Reading a nanobody interface on a DsrE family protein

The target, a DsrE family protein from Bacillota, offers this nanobody a surface built from helices, strands and loops. The helices supply most of its hydrophobic and aromatic side chains, while the strands and loops add several glutamates and lysines.

Target sequence: MSNKVLIIIATGEKEKALTGFFFAINSLKNEWFESVKVVLMGPSENLMANNQELQELTSDIFKYESPFACRFIAENNGLSENLVGQGYEVEYVGPIIATFIKAGYLPMVY

Starting nanobody (VHH) sequence: QVQLQESGGGLVQAGGSLRLSCAASGNTLIFNAMGWYRQAPGKEREFVASILRSGNAEYADSVKGRFTISRDNAKNTVYLQMNSLKPEDTAVYYCAVGESYRLRRESRVDYWGQGTQVTVSS

Co-folded model of the target and the binder:
């Protein structure tokens, strides 16, 4: 059974994104898994760049991890500096996701 | 897989300073925590400091206020600035990296460096 989880947050819907972040944060805080990684790809990048309430509600993630955000989307929408400034690692996430899955991370998508 | 290259060890007088570096290469994408352990002769290896990709850092009580850990994520390199060195700091210092944030637990270290000697003379 995998003890490693990859949480992919792609939704543009506030409540779905929060659910994904809170699962990640609680999983890390309570040590439910050996490792938890978080990736933003898609509408979630605009959502997190532009919604201060969400930024504040999810900021605890940075005590544990640096979430990734997709560079292609971030650059196309002018979000890179904002997301980097919050603590996200802006990278091309296709290879990142593949690497984590090959390393035994079980993907969960929100 | 991941390879770790330590540098910066040496001989220094008590009260002096050293800066250790550890550069990671290979499949570095999957790890979060980078840090340092040390082992003095005849003693168990002990945690010194760790830092997450986010910049969040932890220190052993014995080095707080004297040592500063930092990292350069673009270079996949972690640094340990060691000030006010004491003879008790004499040890082999090991670079350590892990996928999870809990590098203070030795069982969470996924890769070890070969070690660099730090010797503090009185």
């Amino acid at each position: 059974m995998s003890n490693k989880v990859l949480i992919i947050i792609a939704t543009g819907e506030k409540e779905k994104a929060l659910t994904g972040f809170f699962f990640a944060i609680n999983s890390l805080k309570n040590e439910w898994f050996e490792s938890v990684k978080v990736v933003l790809m898609g509408p979630s990048e605009n959502l997190m760049a532009n919604n201060q309430e969400l930024q504040e509600l999810t900021s605890d993630i940075f005590k544990y991890e640096s979430p990734f955000a997709c560079r292609f989307i971030a650059e196309n929408n002018g979000l890179s500096e904002n997301l980097v400034g919050q603590g996200y690692e802006v990278e091309y996430v296709g290879p990142i996701i593949a690497t984590f899955i090959k390393a035994g991370y079980l993907p969960m998508v929100y | 897989q991941v390879q770790l290259q330590e540098s910066g060890g040496g001989l220094v007088q008590a009260g002096g300073s050293l800066r250790l570096s550890c550069a990671a290469s290979g499949n570095t994408l999957i790890f979060n925590a980078m840090g340092w352990y040390r082992q003095a002769p005849g003693k168990e290896r002990e945690f010194v400091a760790s830092i997450l990709r986010s910049g969040n850092a932890e220190y052993a009580d014995s080095v707080k206020g004297r040592f500063t850990i930092s990292r350069d994520n673009a270079k996949n390199t972690v640094y340990l600035q060691m000030n006010s060195l004491k003879p008790e700091d004499t040890a082999v210092y090991y670079c350590a990296v892990g996928e999870s944030y809990r590098l203070r637990r030795e069982s969470r270290v996924d890769y070890w460096g070969q070690g660099t000697q730090v010797t503090v003379s009185s």

Every structure and outcome here is computed rather than measured, with each effect reflecting how a predicted interface is rated. Numbering is sequential along each chain and follows no antibody scheme. Residues belong to the binder unless labelled as the target's.

At the start, L29 and I30 in CDR1 rest on target I96 and F100. CDR2 meets target F62, Y64, S66 and E89. CDR3 lays Y101 against target L28 and Y64 and forms salt bridges with target K4 and E31. Each variant is built from, and compared with, the parent sequence, meaning the best design so far.

1. Q: What does L29F+Y101V+R105K do to the starting design? A: It comes out far behind in the prediction, with no reliable placement on the target. In the parent sequence, L29 touches target I96, Y101 lies against target L28 and Y64, and R105 pairs with target E31. Valine may be too small to replace the ring, but the bulkier F29 or the lysine could also contribute.

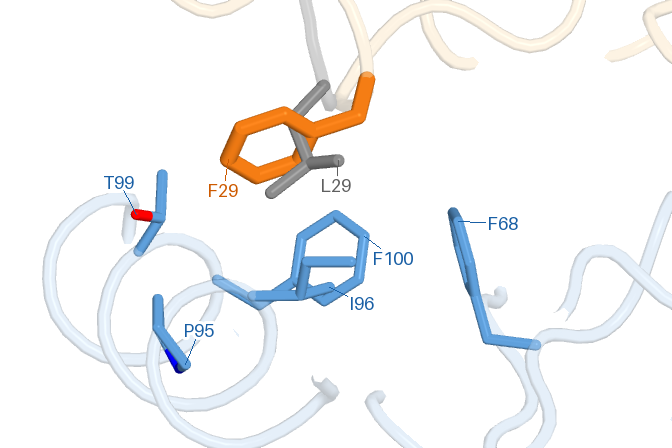
Binder L29F near target F68, I96, T99 and F100, with the old side chain gray, the new one orange and target residues blue. Throughout, dashed lines are the polar contacts of just the one model drawn; the discussion ignores those that don't recur across predictions.

2. Q: How does L52I+S54T in CDR2 fare? A: This pair comes out ahead in the prediction and becomes the parent sequence. I52 sits against target Y64, as leucine does. T54 keeps the hydrogen bond to the backbone of target F62 and trades a backbone hydrogen bond with target S66 for packing against both residues. Threonine's extra methyl group plausibly improves the fit, though neither substitution is tested alone.

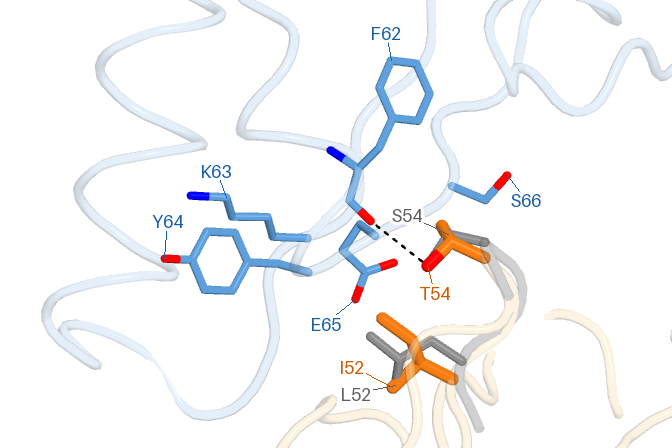
Binder L52I+S54T beside target F62, Y64 and S66.

3. Q: What follows from S100W+Y101W in CDR3? A: The prediction puts it far behind. W100 spreads over target L28, E31 and E34, where serine makes little contact. W101 keeps the hydrogen bond to the backbone of target L28 but stops packing against that residue. E99 loses its hydrogen bonds to target K37 and Y105, and R102 its packing against target E31. Although L29 gains contacts, the large rings seem to disturb their neighbours.

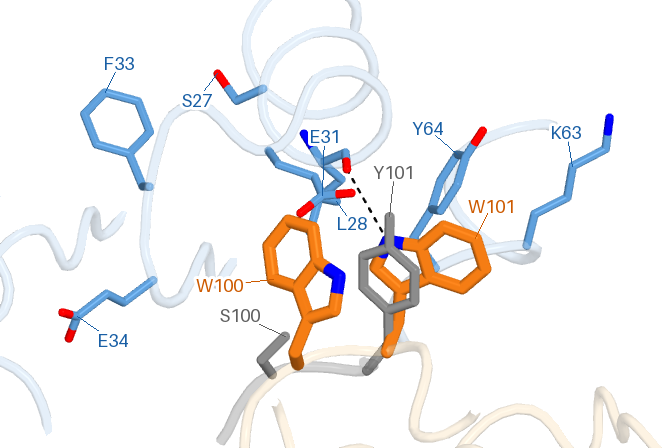
Binder S100W+Y101W among target L28, E31, E34 and Y64.

4. Q: Where does N27M+I30F+T54D land? A: Far behind the parent sequence, without a dependable predicted complex. N27 only grazes target T99, whereas I30 rests against target F100 and T54 against target F62 and S66. A rigid ring at 30 or a charge at 54 may fit poorly, but their effects cannot be separated.

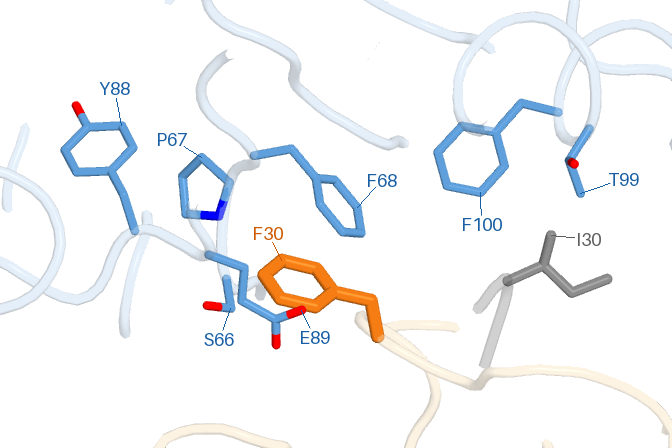
Binder I30F, overlaid on the parent sequence's pose, near target F68, T99 and F100.

5. Q: What about R53Y+T54D+Y101M? A: This variant comes out far behind, and the prediction cannot place it with confidence. It removes the positive charge paired with target E89, puts an acid beside target F62 and takes away the ring spanning target L28 and Y64. Any of these could be costly.

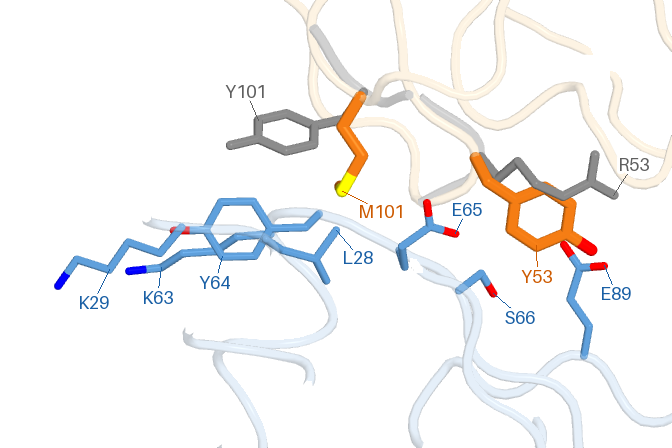
Binder R53Y+Y101M, superposed on the parent sequence's pose, with target L28, Y64 and E89.

6. Q: How does the design respond to N32Y+T54F? A: It falls far behind in the prediction, and its position on the target is uncertain. In the parent sequence, N32 hydrogen-bonds to target E65 and the backbone of target Y64, and T54 to the backbone of target F62. Small polar residues this close to the target's main chain probably leave little room for rings.

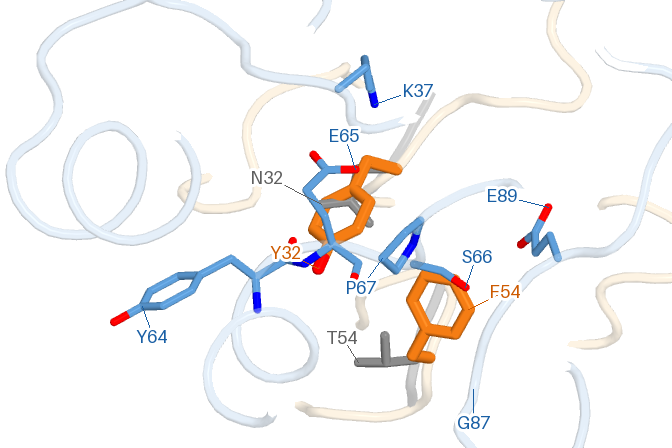
Binder N32Y+T54F, laid over the parent sequence's pose, near target Y64, E65 and S66.

7. Q: What is the effect of R53N+S100T? A: The variant comes out far behind in the prediction. N53 lies against target S66 and hydrogen-bonds to its backbone, but the salt bridge to target E89 is gone. T54 gains contact with target E65 while N32 loses its hydrogen bond there. Since T100, like serine, only brushes the target, the lost charge pair is the likelier cause.

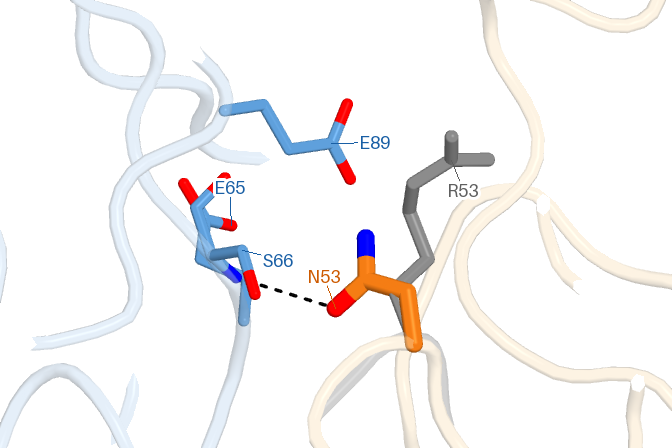
Binder R53N with target E65, S66 and E89.

8. Q: How does R53H+R102V compare? A: In the prediction it trails far behind, with no trustworthy binding geometry. R53 in the parent sequence pairs with target E89, while R102 pairs with target E31 and hydrogen-bonds to the backbone of target L28 and K29. A mostly neutral histidine and a short valine are unlikely to reproduce those links.

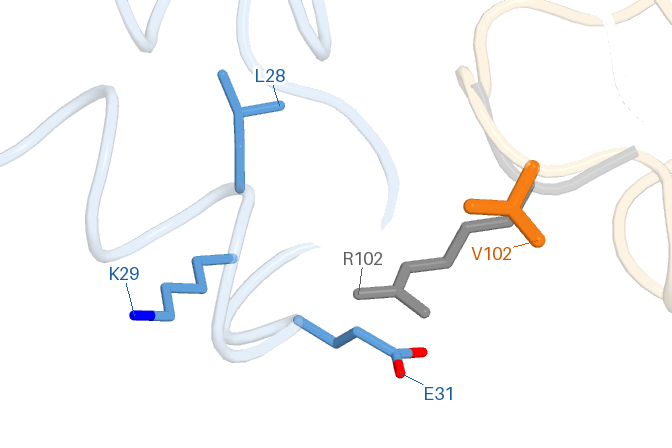
Binder R102V, overlaid on the parent sequence's pose, beside target L28, K29 and E31.

9. Q: What happens with I30T+S100Q+R108K? A: It comes out behind in the prediction. T30 keeps the contacts with target K37 and F100 and adds target Y105, while Q100 only skims the surface. K108 forms its salt bridge with target E31 in place of target E34. L29 gains target T99, but E99 loses its hydrogen bond to target Y105. That loss, or a more polar residue against target F100, may outweigh the gains.

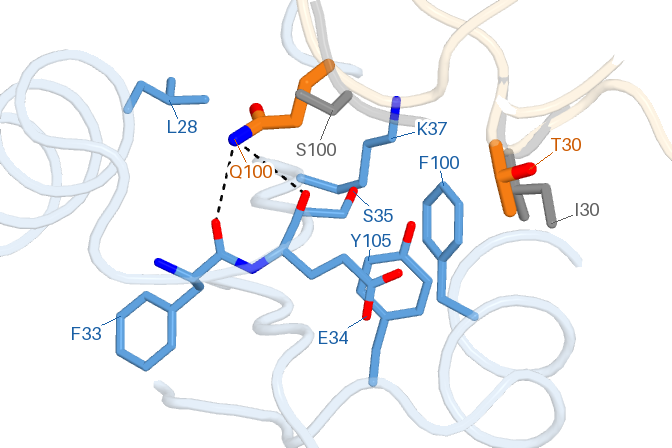
Binder I30T+S100Q near target E34, S35, K37, F100 and Y105.

10. Q: Where does I30N+I52L leave the design? A: The prediction leaves it far behind. The restored L52 still meets target Y64, but N30 holds no lasting contact. E99 loses its links to target K4 and K37, and N32 its hydrogen bond to target E65, even as L29 gains packing. A polar amide at 30 probably suits the hydrophobic patch around target F100 poorly, although the reversion may contribute.

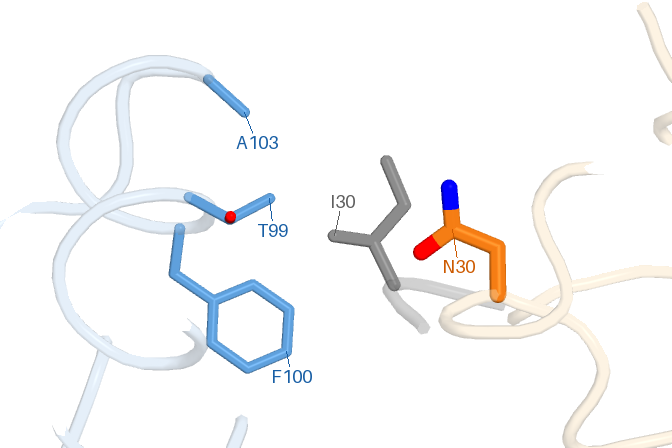
Binder I30N with target T99, F100 and A103.

11. Q: What comes of N32S+T54D+S100T? A: This combination ends far behind, and no convincing complex is predicted. Serine may be too short to make N32's hydrogen bonds to target Y64 and E65. Aspartate at 54 cannot donate a side-chain hydrogen bond to the backbone of target F62, and it brings negative charge near target E65. The change at 100 affects only a faint contact.

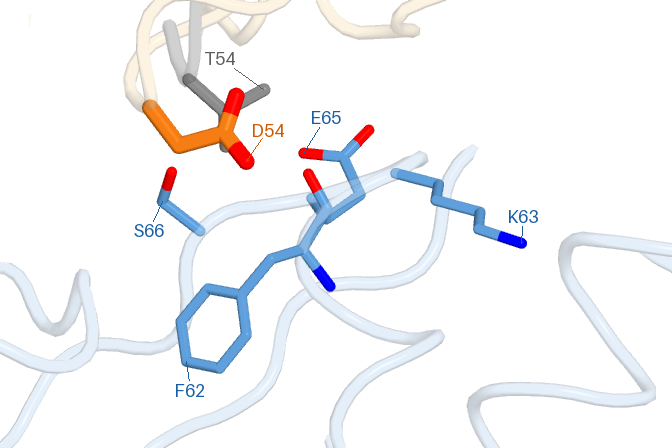
Binder T54D beside target F62, K63, E65 and S66.

12. Q: How does L29G+R108H perform? A: It comes out far behind, with its placement unresolved in the prediction. L29 only lightly touches target F68, I96 and F100 in the parent sequence, but glycine removes that cover and may loosen CDR1. Histidine is also unlikely to keep R108's salt bridge with target E34.

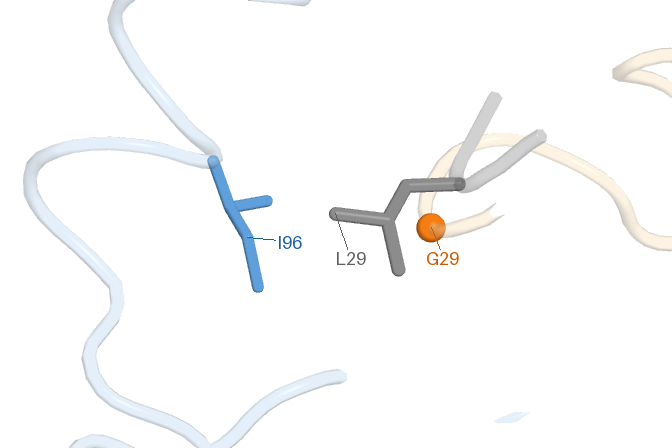
Binder L29G next to target I96.

13. Q: What does I52G+Y101D+R102A bring? A: The variant lands far behind in the prediction and lacks a reliable pose. It strips away the side chains at 52 and 101 that cover target Y64, along with the arginine paired with target E31. Lost packing and a new acid facing the hydrophobic target L28 are both plausible causes.

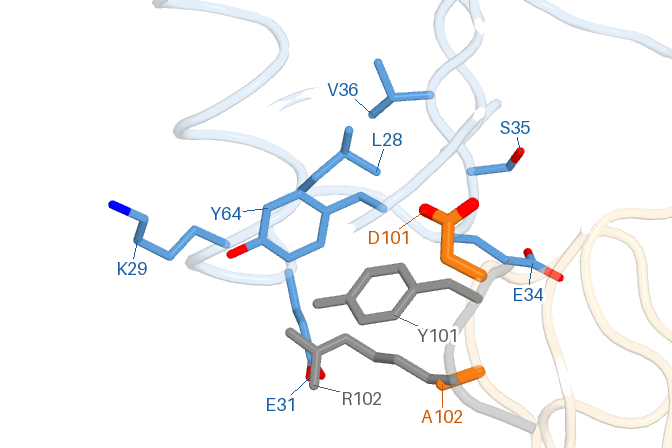
Binder Y101D+R102A among target L28, K29, E31 and Y64.

14. Q: What is the result of E99T+R102Y+R105K in CDR3? A: The prediction ranks it far behind and settles on no clear arrangement. In the parent sequence, E99 links to target K4, K37 and Y105, and both arginines pair with target E31. Threonine lacks glutamate's reach and charge, so a broken polar network is a reasonable, though unproven, explanation.

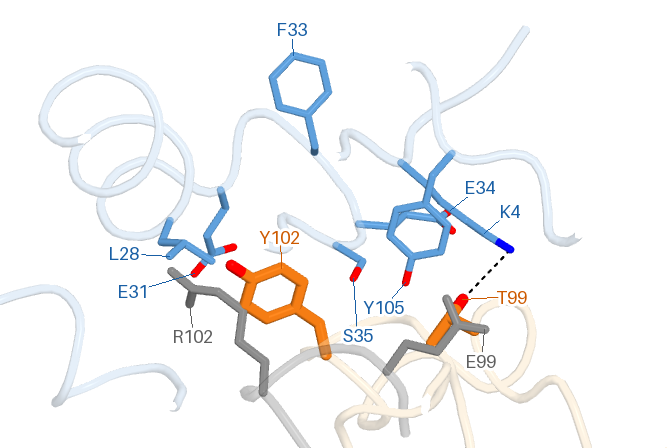
Binder E99T+R102Y near target K4, L28, E31 and Y105.

15. Q: How does Y101L+R102N turn out? A: Far behind in the prediction, with no credible docked structure. Leucine stays hydrophobic but lacks the flat ring and hydroxyl that Y101 presents to target L28 and Y64. Asparagine offers target E31 neither a charge nor much packing surface. Either substitution could be responsible.

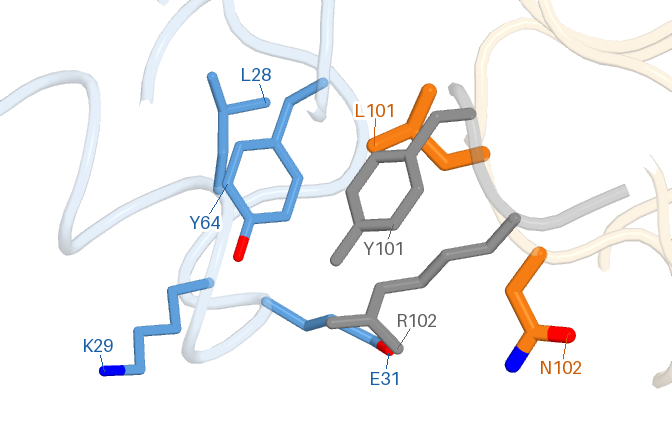
Binder Y101L+R102N with target L28, K29, E31 and Y64.

16. Q: What happens with N56R+R102L? A: It comes out ahead in the prediction, and both substitutions enter the parent sequence. Where asparagine hardly reaches target K63, R56 lies along it and hydrogen-bonds to its backbone. L102 still rests against target E31 but gives up the salt bridge and the hydrogen bonds to target L28 and K29. The longer reach at 56 may offset those losses, or leucine may itself fit well. Either way, a charge at 102 appears dispensable here.

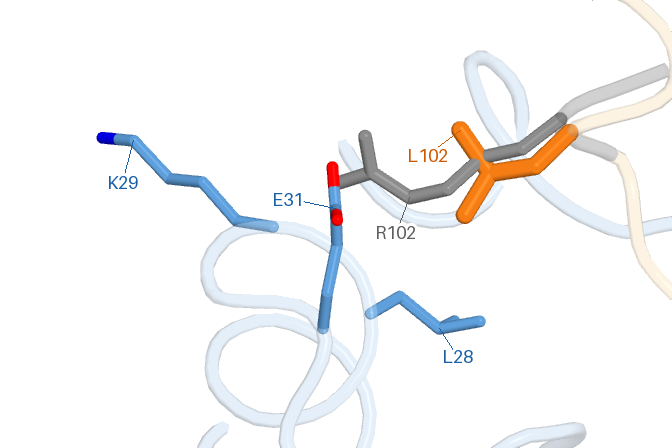
Binder R102L beside target L28, K29 and E31.

17. Q: Where does L29V+I30L+F31I in CDR1 land? A: The prediction puts it ahead, so all three are carried forward. V29 touches target F68 and T99 as well as target I96. L30 loses the backbone hydrogen bond to target K37 but covers target T99, F100 and A103. I31, like phenylalanine, only grazes target K37. Elsewhere, R53 gains packing against target S66 and R108 loses it against target E34. Broader aliphatic cover of the hydrophobic patch may explain the gain, which belongs to the substitutions as a group.

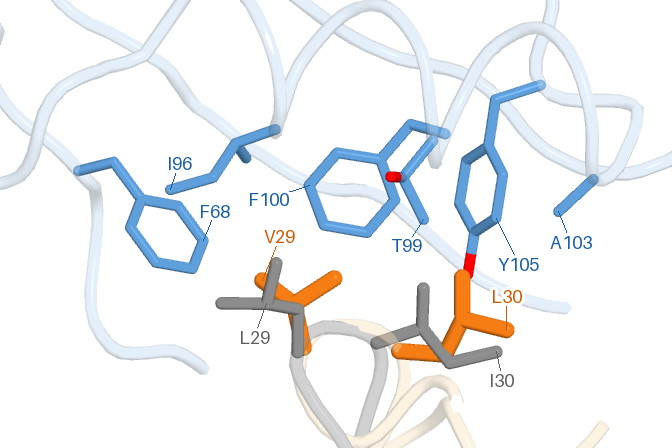
Binder L29V+I30L with target F68, I96, T99, F100 and A103.

18. Q: How does N32K+S100I+L102S fare? A: This variant comes out far behind, and its predicted placement is unreliable. Lysine could in principle pair with target E65, but may be too long for the site where N32 makes its hydrogen bonds. Isoleucine adds bulk where S100 now sits against target S35, and serine offers target E31 less surface than L102 does.

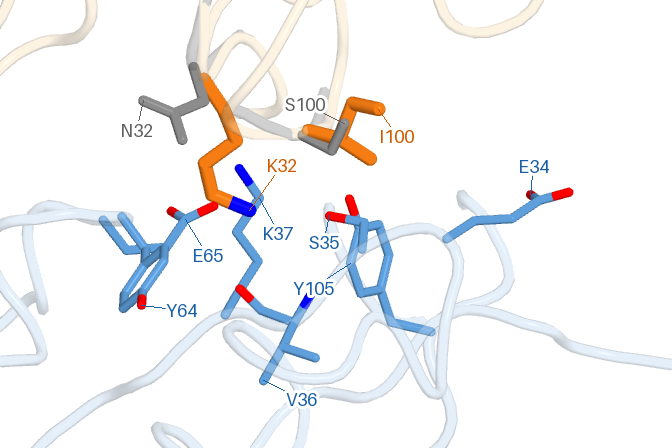
Binder N32K+S100I, superposed on the parent sequence's pose, near target S35, K37, Y64 and E65.

The best design overall is variant 17, which carries L29V+I30L+F31I+L52I+S54T+N56R+R102L. It comes out far ahead of the starting design, and its interface is predicted with confidence.

Final sequence: QVQLQESGGGLVQAGGSLRLSCAASGNTVLINAMGWYRQAPGKEREFVASIIRTGRAEYADSVKGRFTISRDNAKNTVYLQMNSLKPEDTAVYYCAVGESYLLRRESRVDYWGQGTQVTVSS

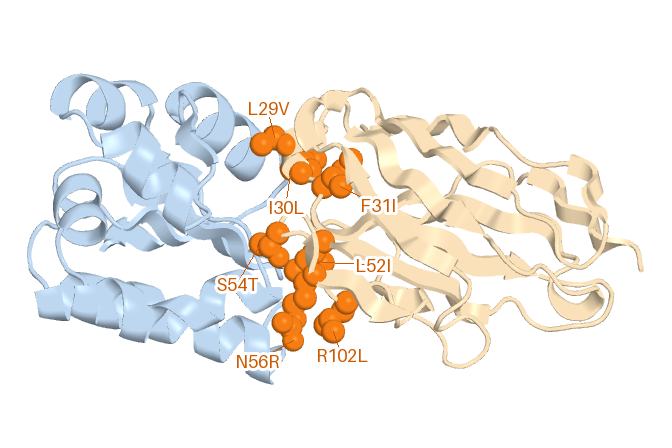
The whole final complex, with the target pale blue, the binder pale orange and side chains that differ from the start as orange spheres.

What does this target want from a binder? Because every variant combines substitutions, preferences at single positions are inferences. In CDR1, the predictions favor aliphatic side chains at 29 and 30, here valine and leucine, over target F68, I96, T99, F100 and A103. They also favor keeping N32 to hydrogen-bond with target Y64 and E65.

In CDR2, they favor isoleucine at 52 against target Y64, arginine at 53 for target E89, a compact threonine at 54 beside target F62 and S66, and arginine at 56 reaching target K63. In CDR3, they favor E99 for target K4, K37 and Y105, a small serine at 100, and tyrosine at 101 across target L28 and Y64. Target E31 is served by packing from L102 and a salt bridge from R105.

The predictions disfavor variants that put glycine at 29 or 52, polar residues at 30, bulk at 32, 54 or 100, or an acid at 54, as well as those that replace R53, E99 or Y101. They favor extra packing when the polar contacts of N32, R53 and E99 stay intact.